Designing a nanobody against a translation initiation factor

The target is a translation initiation factor from Roseiconus lacunae, or possibly one domain of it: MASLFAGTEFYIPPSCDLCGKPETDCDCTAEQKAAAEREKQTQAKRLPPEKQTARVRVEKRKGGRKATVVSGLTAEANDLSALLGMLQAVCGTGGTVKAKEDLVELQGDHNDSIREKLKQLGYRVK

The starting binder is a nanobody of 114 residues, numbered sequentially along its chain: QVQLVESGGGLVQVGGSLRLSCVVSGSIFDISSVGWYRQAPGKRREMVADISDDGSTKYAGSVKGRFTISRDNAKKTSYLQMNNVKPEDTGVYYCRLRLFYPYWGQGTQVTVSS

Computed backbone of the complex, before any changes:
Amino acid sequence: MASLFAGTEFYIPPSCDLCGKPETDCDCTAEQKAAAEREKQTQAKRLPPEKQTARVRVEKRKGGRKATVVSGLTAEANDLSALLGMLQAVCGTGGTVKAKEDLVELQGDHNDSIREKLKQLGYRVK
Amino acid sequence: QVQLVESGGGLVQVGGSLRLSCVVSGSIFDISSVGWYRQAPGKRREMVADISDDGSTKYAGSVKGRFTISRDNAKKTSYLQMNNVKPEDTGVYYCRLRLFYPYWGQGTQVTVSS
Repeated sequence: MASLFAGTEFYIPPSCDLCGKPETDCDCTAEQKAAAEREKQTQAKRLPPEKQTARVRVEKRKGGRKATVVSGLTAEANDLSALLGMLQAVCGTGGTVKAKEDLVELQGDHNDSIREKLKQLGYRVK
Repeated sequence: QVQLVESGGGLVQVGGSLRLSCVVSGSIFDISSVGWYRQAPGKRREMVADISDDGSTKYAGSVKGRFTISRDNAKKTSYLQMNNVKPEDTGVYYCRLRLFYPYWGQGTQVTVSS
């Protein structure tokens, strides 16, 4: 196959990773560029779901209430807030992220629904 | 497991058109964004176009007005229509599927010749 490479008959100037304009035409602020760098570093720490195991259990809580707890998925390797949102949509209930403990909790007993959704997203589930 | 397969690359003359396809296996296609990226030799991979799950689109300035990204959720496929191609469009084109973790295809070569 014939090879056509940059640097032969024309030069493509560097583009801003944020807006896609040439860097000379970029008007992104320092704050916008800093935010993009933080997001890039966060994304570098993510792991694919299929290399992770989520654990699901139902806990009894005060007043006879139940909660379904998802553990085994670190806040560093996963966007736990986004995961909570998807689980809430399936369960139709409230929940919370305990990021320092690497936990996601849903109100009520949703063991089967949560396990099914996690498998759909690609996680191994125990 | 999520897999992405790009096709439709090849040799195209300056000013011509080419349509790339990205077929996705996996249940998360409908709720994920799809991006097209390209990499020329000696350059870093750059975003070309992106289409969100709600159909909103975003383009690199260098391709705006010439390229169109689309998606067909029934076929779990994204398309990149490349019109009025230029030598600078030469490179390997990659499809990316992302919900909160990016999955990448193997890429398809596009070569623009004069």

The site combines helices and loops. At the outset, the binder's CDR1 loop meets the target's helical Met86, Gln120 and Leu121, while CDR3 reaches Ala82, Met86 and the loop from Arg46 to Glu50. The nanobody's framework also takes part, with Arg44 forming a salt bridge to the target's Asp17. All structures and outcomes here are computed, and none has been tested in the laboratory. Each mutant is built on, and compared with, the best design so far.

1. What happens with valine in place of the binder's Phe100, which rests on the target's Ala82 and Met86, and phenylalanine in place of Tyr103, which hydrogen-bonds to the target's Glu50? Predicted affinity decreases sharply, and no reliable pose emerges. Lost hydrophobic bulk, the missing hydroxyl or both could be responsible.

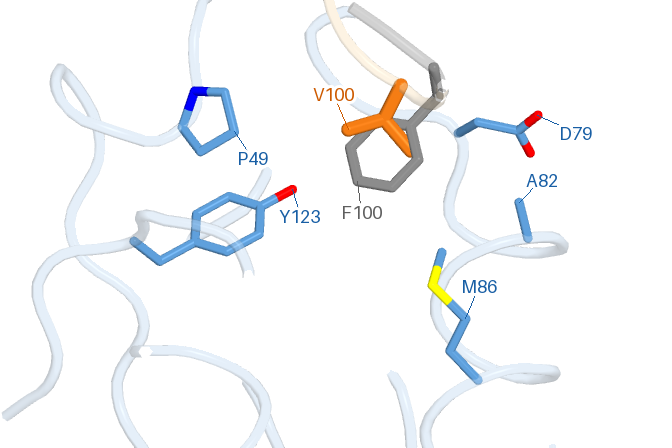
Valine in place of Phe100, laid onto the earlier pose near Ala82 and Met86, with the old side chain gray, the new one orange and target residues blue. In every panel, a dashed line is a polar contact in that particular model; a bond that most other predictions lack is treated as absent in the text.

2. Suppose we put tyrosine in place of Ile31, which touches the target's Met86, and lysine in place of Tyr103, the partner of Glu50? The mutant is far less likely to bind, by the model, and cannot be placed with confidence. Lysine could in principle pair with glutamate, but charge may be no substitute for a ring, and Tyr31 may be too bulky.

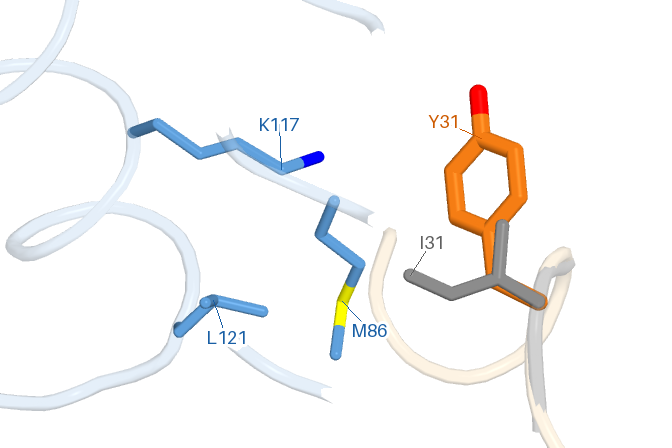
Tyrosine in place of Ile31, laid onto the earlier pose near Met86, Lys117 and Leu121.

3. Ser27 hydrogen-bonds to the backbone of the target's Gln120, and Tyr101 lies against its Arg46, Leu47 and Pro48. What about leucine in place of Ser27 and phenylalanine in place of Tyr101? Predicted affinity is about level, so neither change is kept. In a shifted pose, Leu27 leans on Gln120, Phe100 gains Leu121, and Phe101 keeps all three loop contacts, suggesting that the ring matters more there than the hydroxyl.

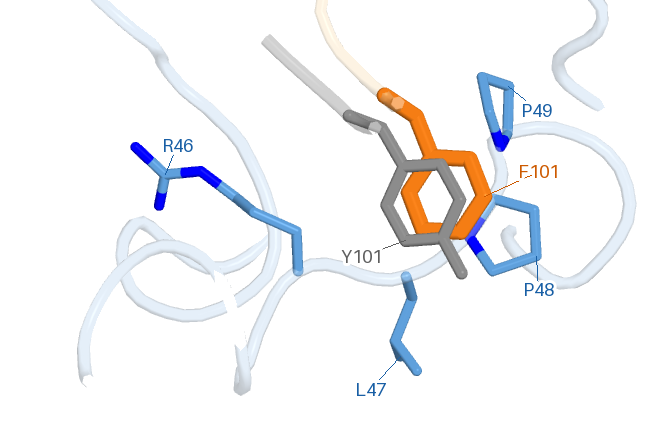
Phenylalanine in place of Tyr101, beside the target's Arg46 to Pro49.

4. How does the binder fare with asparagine in place of Ile28, which sits against the target's Leu121, and tyrosine in place of Pro102, which grazes its Gln43? It is much less likely to bind, by the model, and has no dependable pose. Asparagine is probably a poor partner for leucine, and removing proline may loosen CDR3.

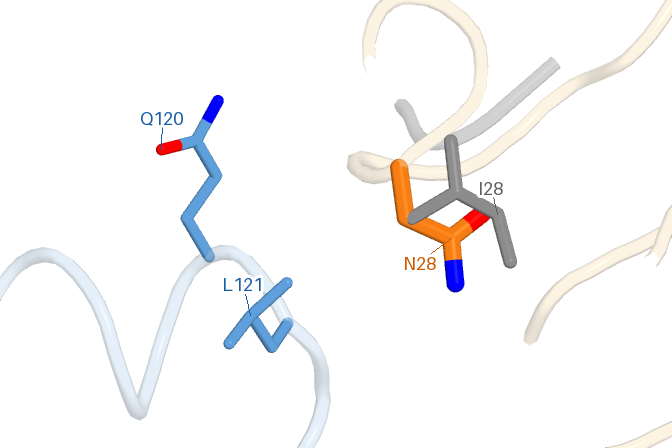
Asparagine in place of Ile28, near the target's Gln120 and Leu121.

5. What if phenylalanine in place of Tyr101, on the target's Arg46 to Pro48, comes with lysine in place of Tyr103, at Glu50? Predicted affinity decreases steeply, with no trustworthy pose. Since Phe101 was tolerated in mutant 3, suspicion falls on Lys103.

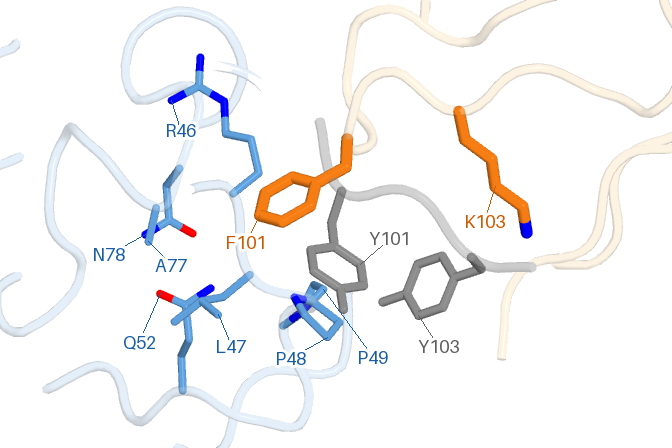
Phenylalanine in place of Tyr101 and lysine in place of Tyr103, near the target's Arg46 to Pro49.

6. Asp30 has no lasting target contact, while Phe100 covers Ala82 and Met86. What follows from serine in place of Asp30 and leucine in place of Phe100? Predicted affinity increases, and this becomes the best design so far. Leu100 keeps both contacts as the pose shifts; in the framework, Arg44 settles against the target's Asp17 and Glu88 leaves its Ile12. Leucine may fit the helix better, though shedding Asp30's charge could also contribute.

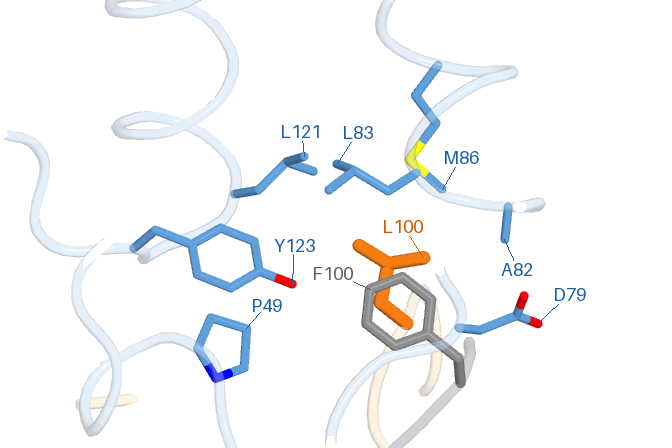
Leucine in place of Phe100, among the target's Ala82, Leu83, Met86 and Leu121.

7. Now what about methionine in place of Leu100, on the target's Ala82 and Met86, and tryptophan in place of Tyr103, which lies on Pro48 and bonds to Glu50? By the model, binding is far less likely, and no pose is convincing. Both side chains remain largely hydrophobic, so shape or the lost hydroxyl may be the issue.

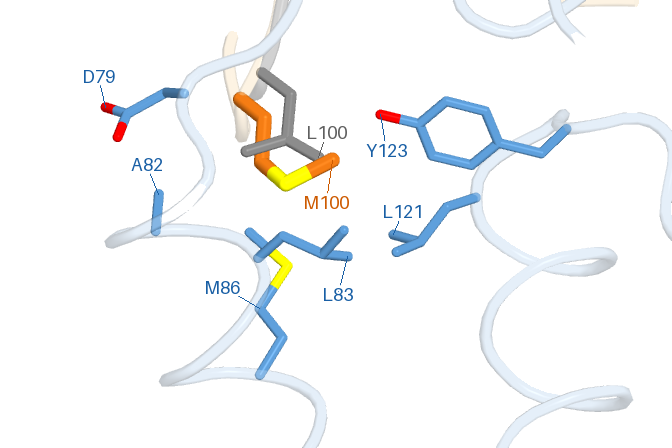
Methionine in place of Leu100, near the target's Ala82, Leu83 and Met86.

8. Ile31 now only brushes the target's Lys117, Gln120 and Leu121, and Arg98 only brushes Gln43. What comes of phenylalanine in place of Ile31 and lysine in place of Arg98? Predicted affinity decreases. Phe31 rests on Gln120 and Lys98 finds no stable partner, but these contacts do not explain the loss.

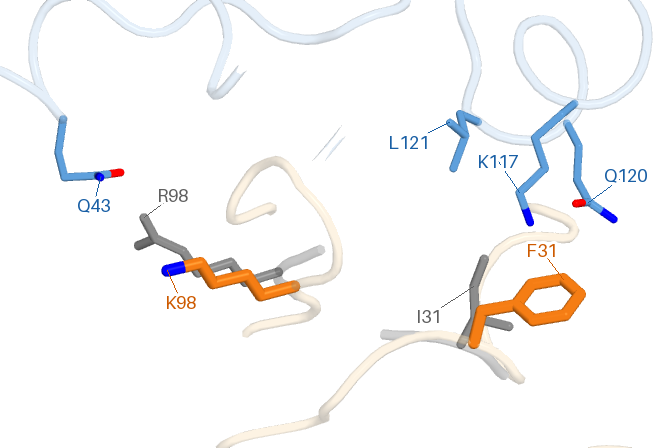
Phenylalanine in place of Ile31 and lysine in place of Arg98, with the target's Gln43, Lys117 and Gln120.

9. Tyr101 and Tyr103 together cover the target's Arg46 to Glu50. What do glycine in place of Tyr101 and arginine in place of Tyr103 do? The mutant is much less likely to bind, by the model, and its position is uncertain. Removing both rings probably strips away the surface that holds this loop.

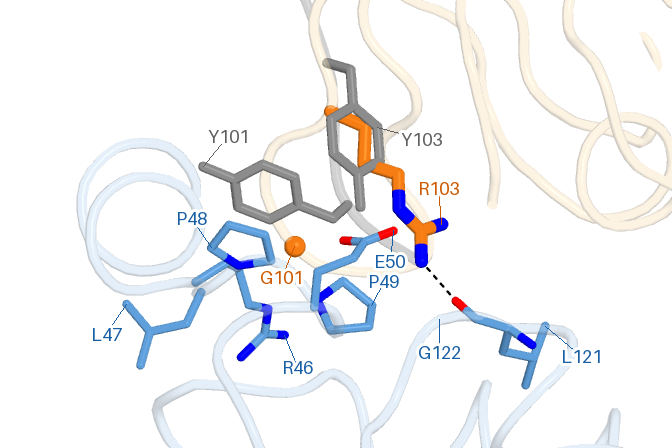
Glycine in place of Tyr101 and arginine in place of Tyr103, along the target's Arg46 to Glu50.

10. And phenylalanine in place of both Leu99, which touches the target's Met86, and Tyr103, which meets Pro48 and Glu50? There is a large decrease in predicted affinity and no credible pose. As in mutant 1, Phe103 cannot supply the hydrogen bond, though Phe99 might also crowd the helix.

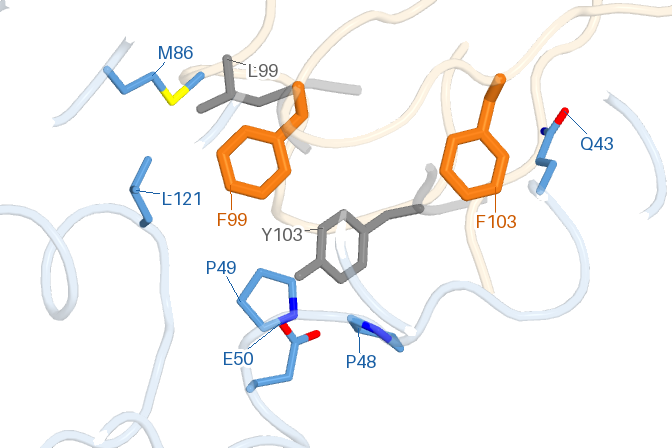
Phenylalanine in place of Leu99 and Tyr103, with the target's Pro48, Glu50 and Met86.

11. Ser27 now scarcely reaches the target's Gln120, and Leu100 sits on Ala82 and Met86. How do aspartate in place of Ser27 and phenylalanine in place of Leu100 fare? Binding is less likely, by the model. The pose moves, Asp27 meets Gln120, and Phe100 adds Asp79 and Tyr123, so more contact need not help. Asp27 may be unwelcome near the target's acidic Glu116, or Phe100 may undo some of the earlier gain.

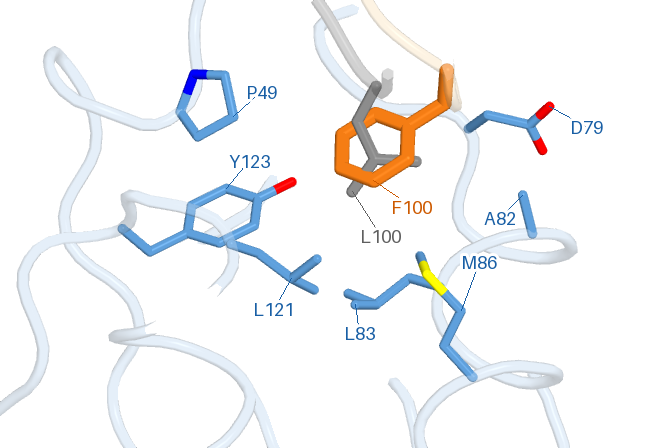
Phenylalanine in place of Leu100, among the target's Asp79, Ala82, Met86 and Tyr123.

12. What of proline in place of Ile28, the partner of the target's Leu121, and alanine in place of Tyr101, which spans Arg46 to Pro49? Predicted affinity decreases greatly, leaving no reliable pose. Alanine is probably too small to cover the loop, and proline may distort CDR1.

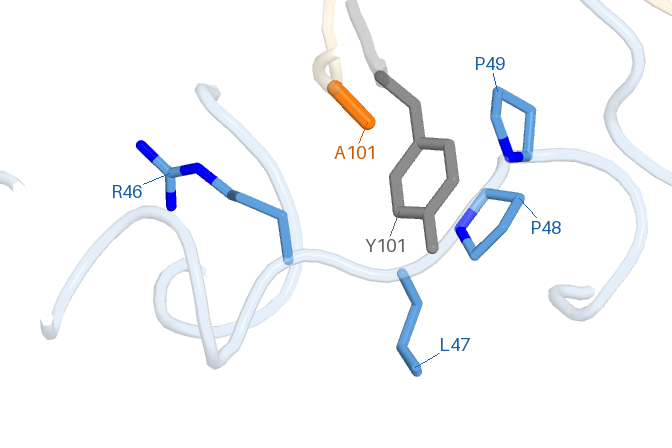
Alanine in place of Tyr101, beside the target's Arg46 to Pro49.

13. Ile31 still skims the target's Lys117, Gln120 and Leu121, and Arg98 skims Gln43. What happens with methionine in place of Ile31 and asparagine in place of Arg98? This mutant is more likely to bind, by the model, and both changes carry forward. Met31 lies against Gln120, while Asn98 has no regular partner. Phe31 reached Gln120 too, so methionine's flexibility may matter, or the benefit may come indirectly from Asn98.

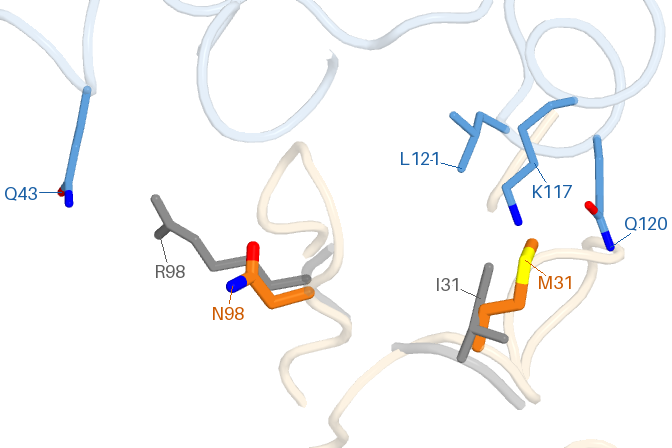
Methionine in place of Ile31 and asparagine in place of Arg98, with the target's Gln43, Lys117 and Gln120.

14. What about arginine in place of Ser27, at the fringe of the target's Gln120, and serine in place of CDR2's Asp53, which has no consistent contact? Predicted affinity increases, giving a new best design so far. Arg27 lies along Gln120 and forms a salt bridge with Glu116, while Ser53 stays free of the target. The charge pair is a plausible reason, though the two changes are not tested apart.

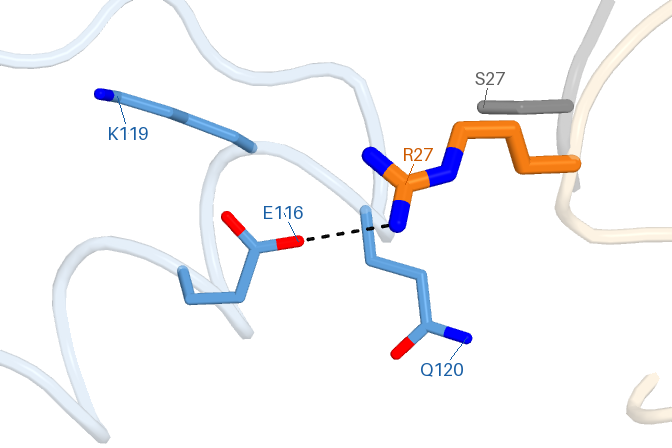
Arginine in place of Ser27, near the target's Glu116, Lys119 and Gln120.

15. Suppose we try glycine in place of Arg27, which engages the target's Glu116 and Gln120, and glutamate in place of Leu99, on Met86? The model finds binding far less likely. Gly27 hardly reaches Gln120, Glu99 merely grazes Leu121, and Tyr103 stops resting on Glu50, although Ile28 gains Gln120 and Leu100 gains Tyr123. Losing the salt bridge and putting charge by a hydrophobic patch probably both cost something.

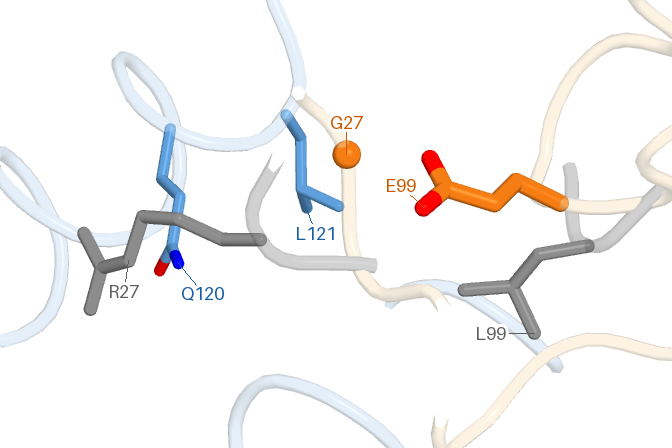
Glycine in place of Arg27 and glutamate in place of Leu99, with the old binder laid onto the new pose near Gln120 and Leu121.

16. What results from tryptophan in place of Tyr101, on the target's Arg46 to Pro49, and leucine in place of Tyr103, on Pro48 and Glu50? Predicted affinity decreases markedly, and no pose is secure. Tryptophan may be oversized, while leucine offers neither a ring nor a hydroxyl.

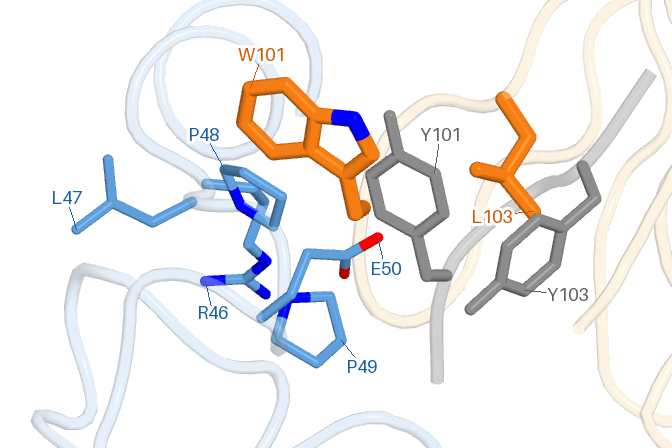
Tryptophan in place of Tyr101 and leucine in place of Tyr103, along the target's Arg46 to Glu50.

17. How about proline in place of Arg27, at the target's Glu116 and Gln120, and valine in place of Leu99, at Met86? The mutant is far less likely to bind, by the model. Val99 retains Met86, but Pro27 only skims Gln120 and Tyr103 loses Pro48. The missing salt bridge is again a suspect, though position 99 changes again too.

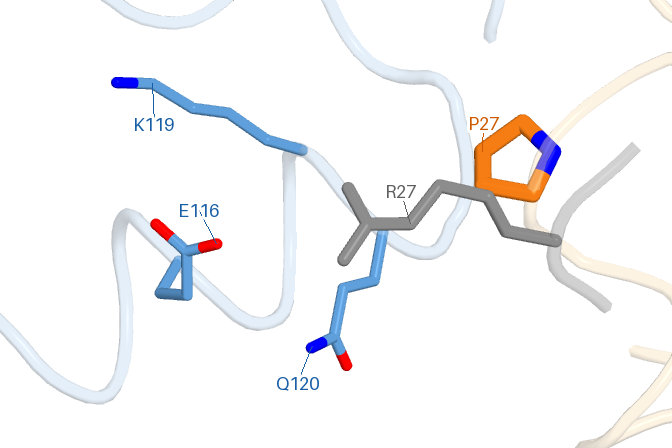
Proline in place of Arg27, near the target's Glu116 and Gln120.

18. Met31 rests on the target's Gln120, and Tyr103 on Pro48 and Glu50. What follows from glutamine in place of Met31 and histidine in place of Tyr103? Predicted affinity decreases sharply. In a shifted pose Gln31 hydrogen-bonds to Lys117, but His103 is only just within reach of Glu50. The shorter ring probably cannot do tyrosine's job.

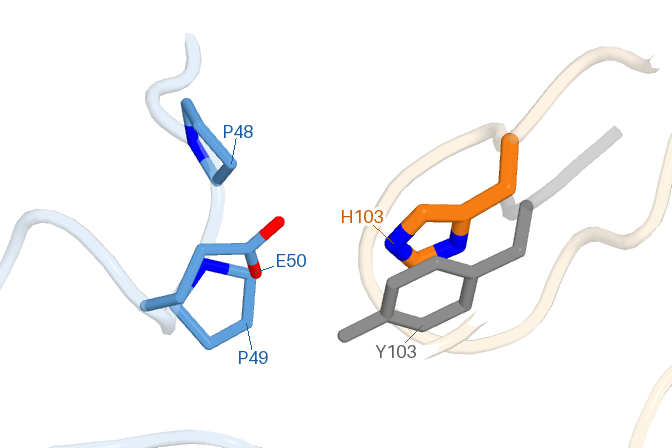
Histidine in place of Tyr103, beside the target's Pro48, Pro49 and Glu50.

19. What happens with isoleucine in place of Met31, on the target's Gln120, and valine in place of Tyr101, on Arg46 to Pro49? By the model, binding is much less likely, and the pose is unresolved. Earlier designs held a pose with Ile31, so losing the ring at 101 is the likelier cause.

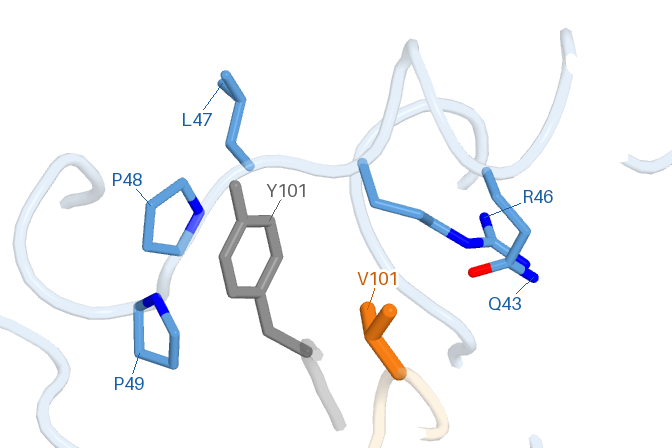
Valine in place of Tyr101, near the target's Arg46 to Pro49.

The best design overall is mutant 14, with a confidently modelled interface and far higher predicted affinity than the start. It carries Arg27, Ser30, Met31, Ser53, Asn98 and Leu100: QVQLVESGGGLVQVGGSLRLSCVVSGRIFSMSSVGWYRQAPGKRREMVADISSDGSTKYAGSVKGRFTISRDNAKKTSYLQMNNVKPEDTGVYYCRLNLLYPYWGQGTQVTVSS

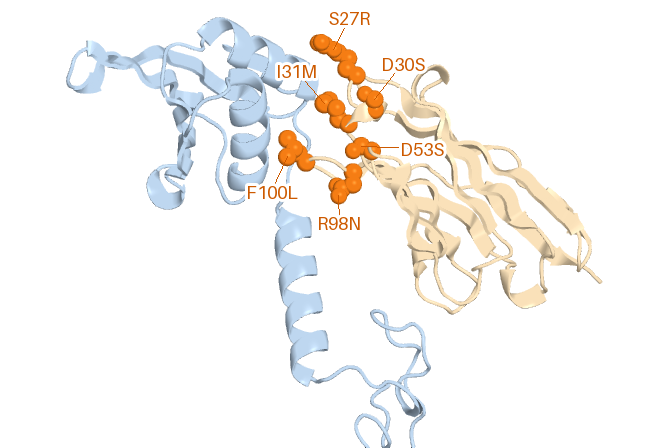
The final complex, with the target pale blue, the binder pale orange and side chains that differ from the start as orange spheres.

What does this target want from a binder? Along its Arg46 to Glu50 loop, the predictions favor two rings: tyrosine, or perhaps phenylalanine, at binder position 101, and tyrosine at 103, covering Pro48 and hydrogen-bonding to Glu50. Every mutant that replaces Tyr103 fares far worse, though each also carries a second change.

On the helices, they favor medium-sized hydrophobic side chains, with Leu99 on the target's Met86, Leu100 among Ala82, Leu83, Met86 and Leu121, and Ile28 on Leu121. They also favor a flexible Met31 against Gln120 and a long, positive Arg27 reaching Glu116. The framework's Arg44 stays paired with Asp17, and Gln1 rests on Glu50. Ser30, Ser53 and Asn98 come along without steady contacts, and their value is unknown.

The predictions argue against small side chains at 101, rings at 31, polar or charged residues at 28 and 99, and aspartate, glycine or proline at 27. Because the changes all come in pairs, these preferences remain inferences.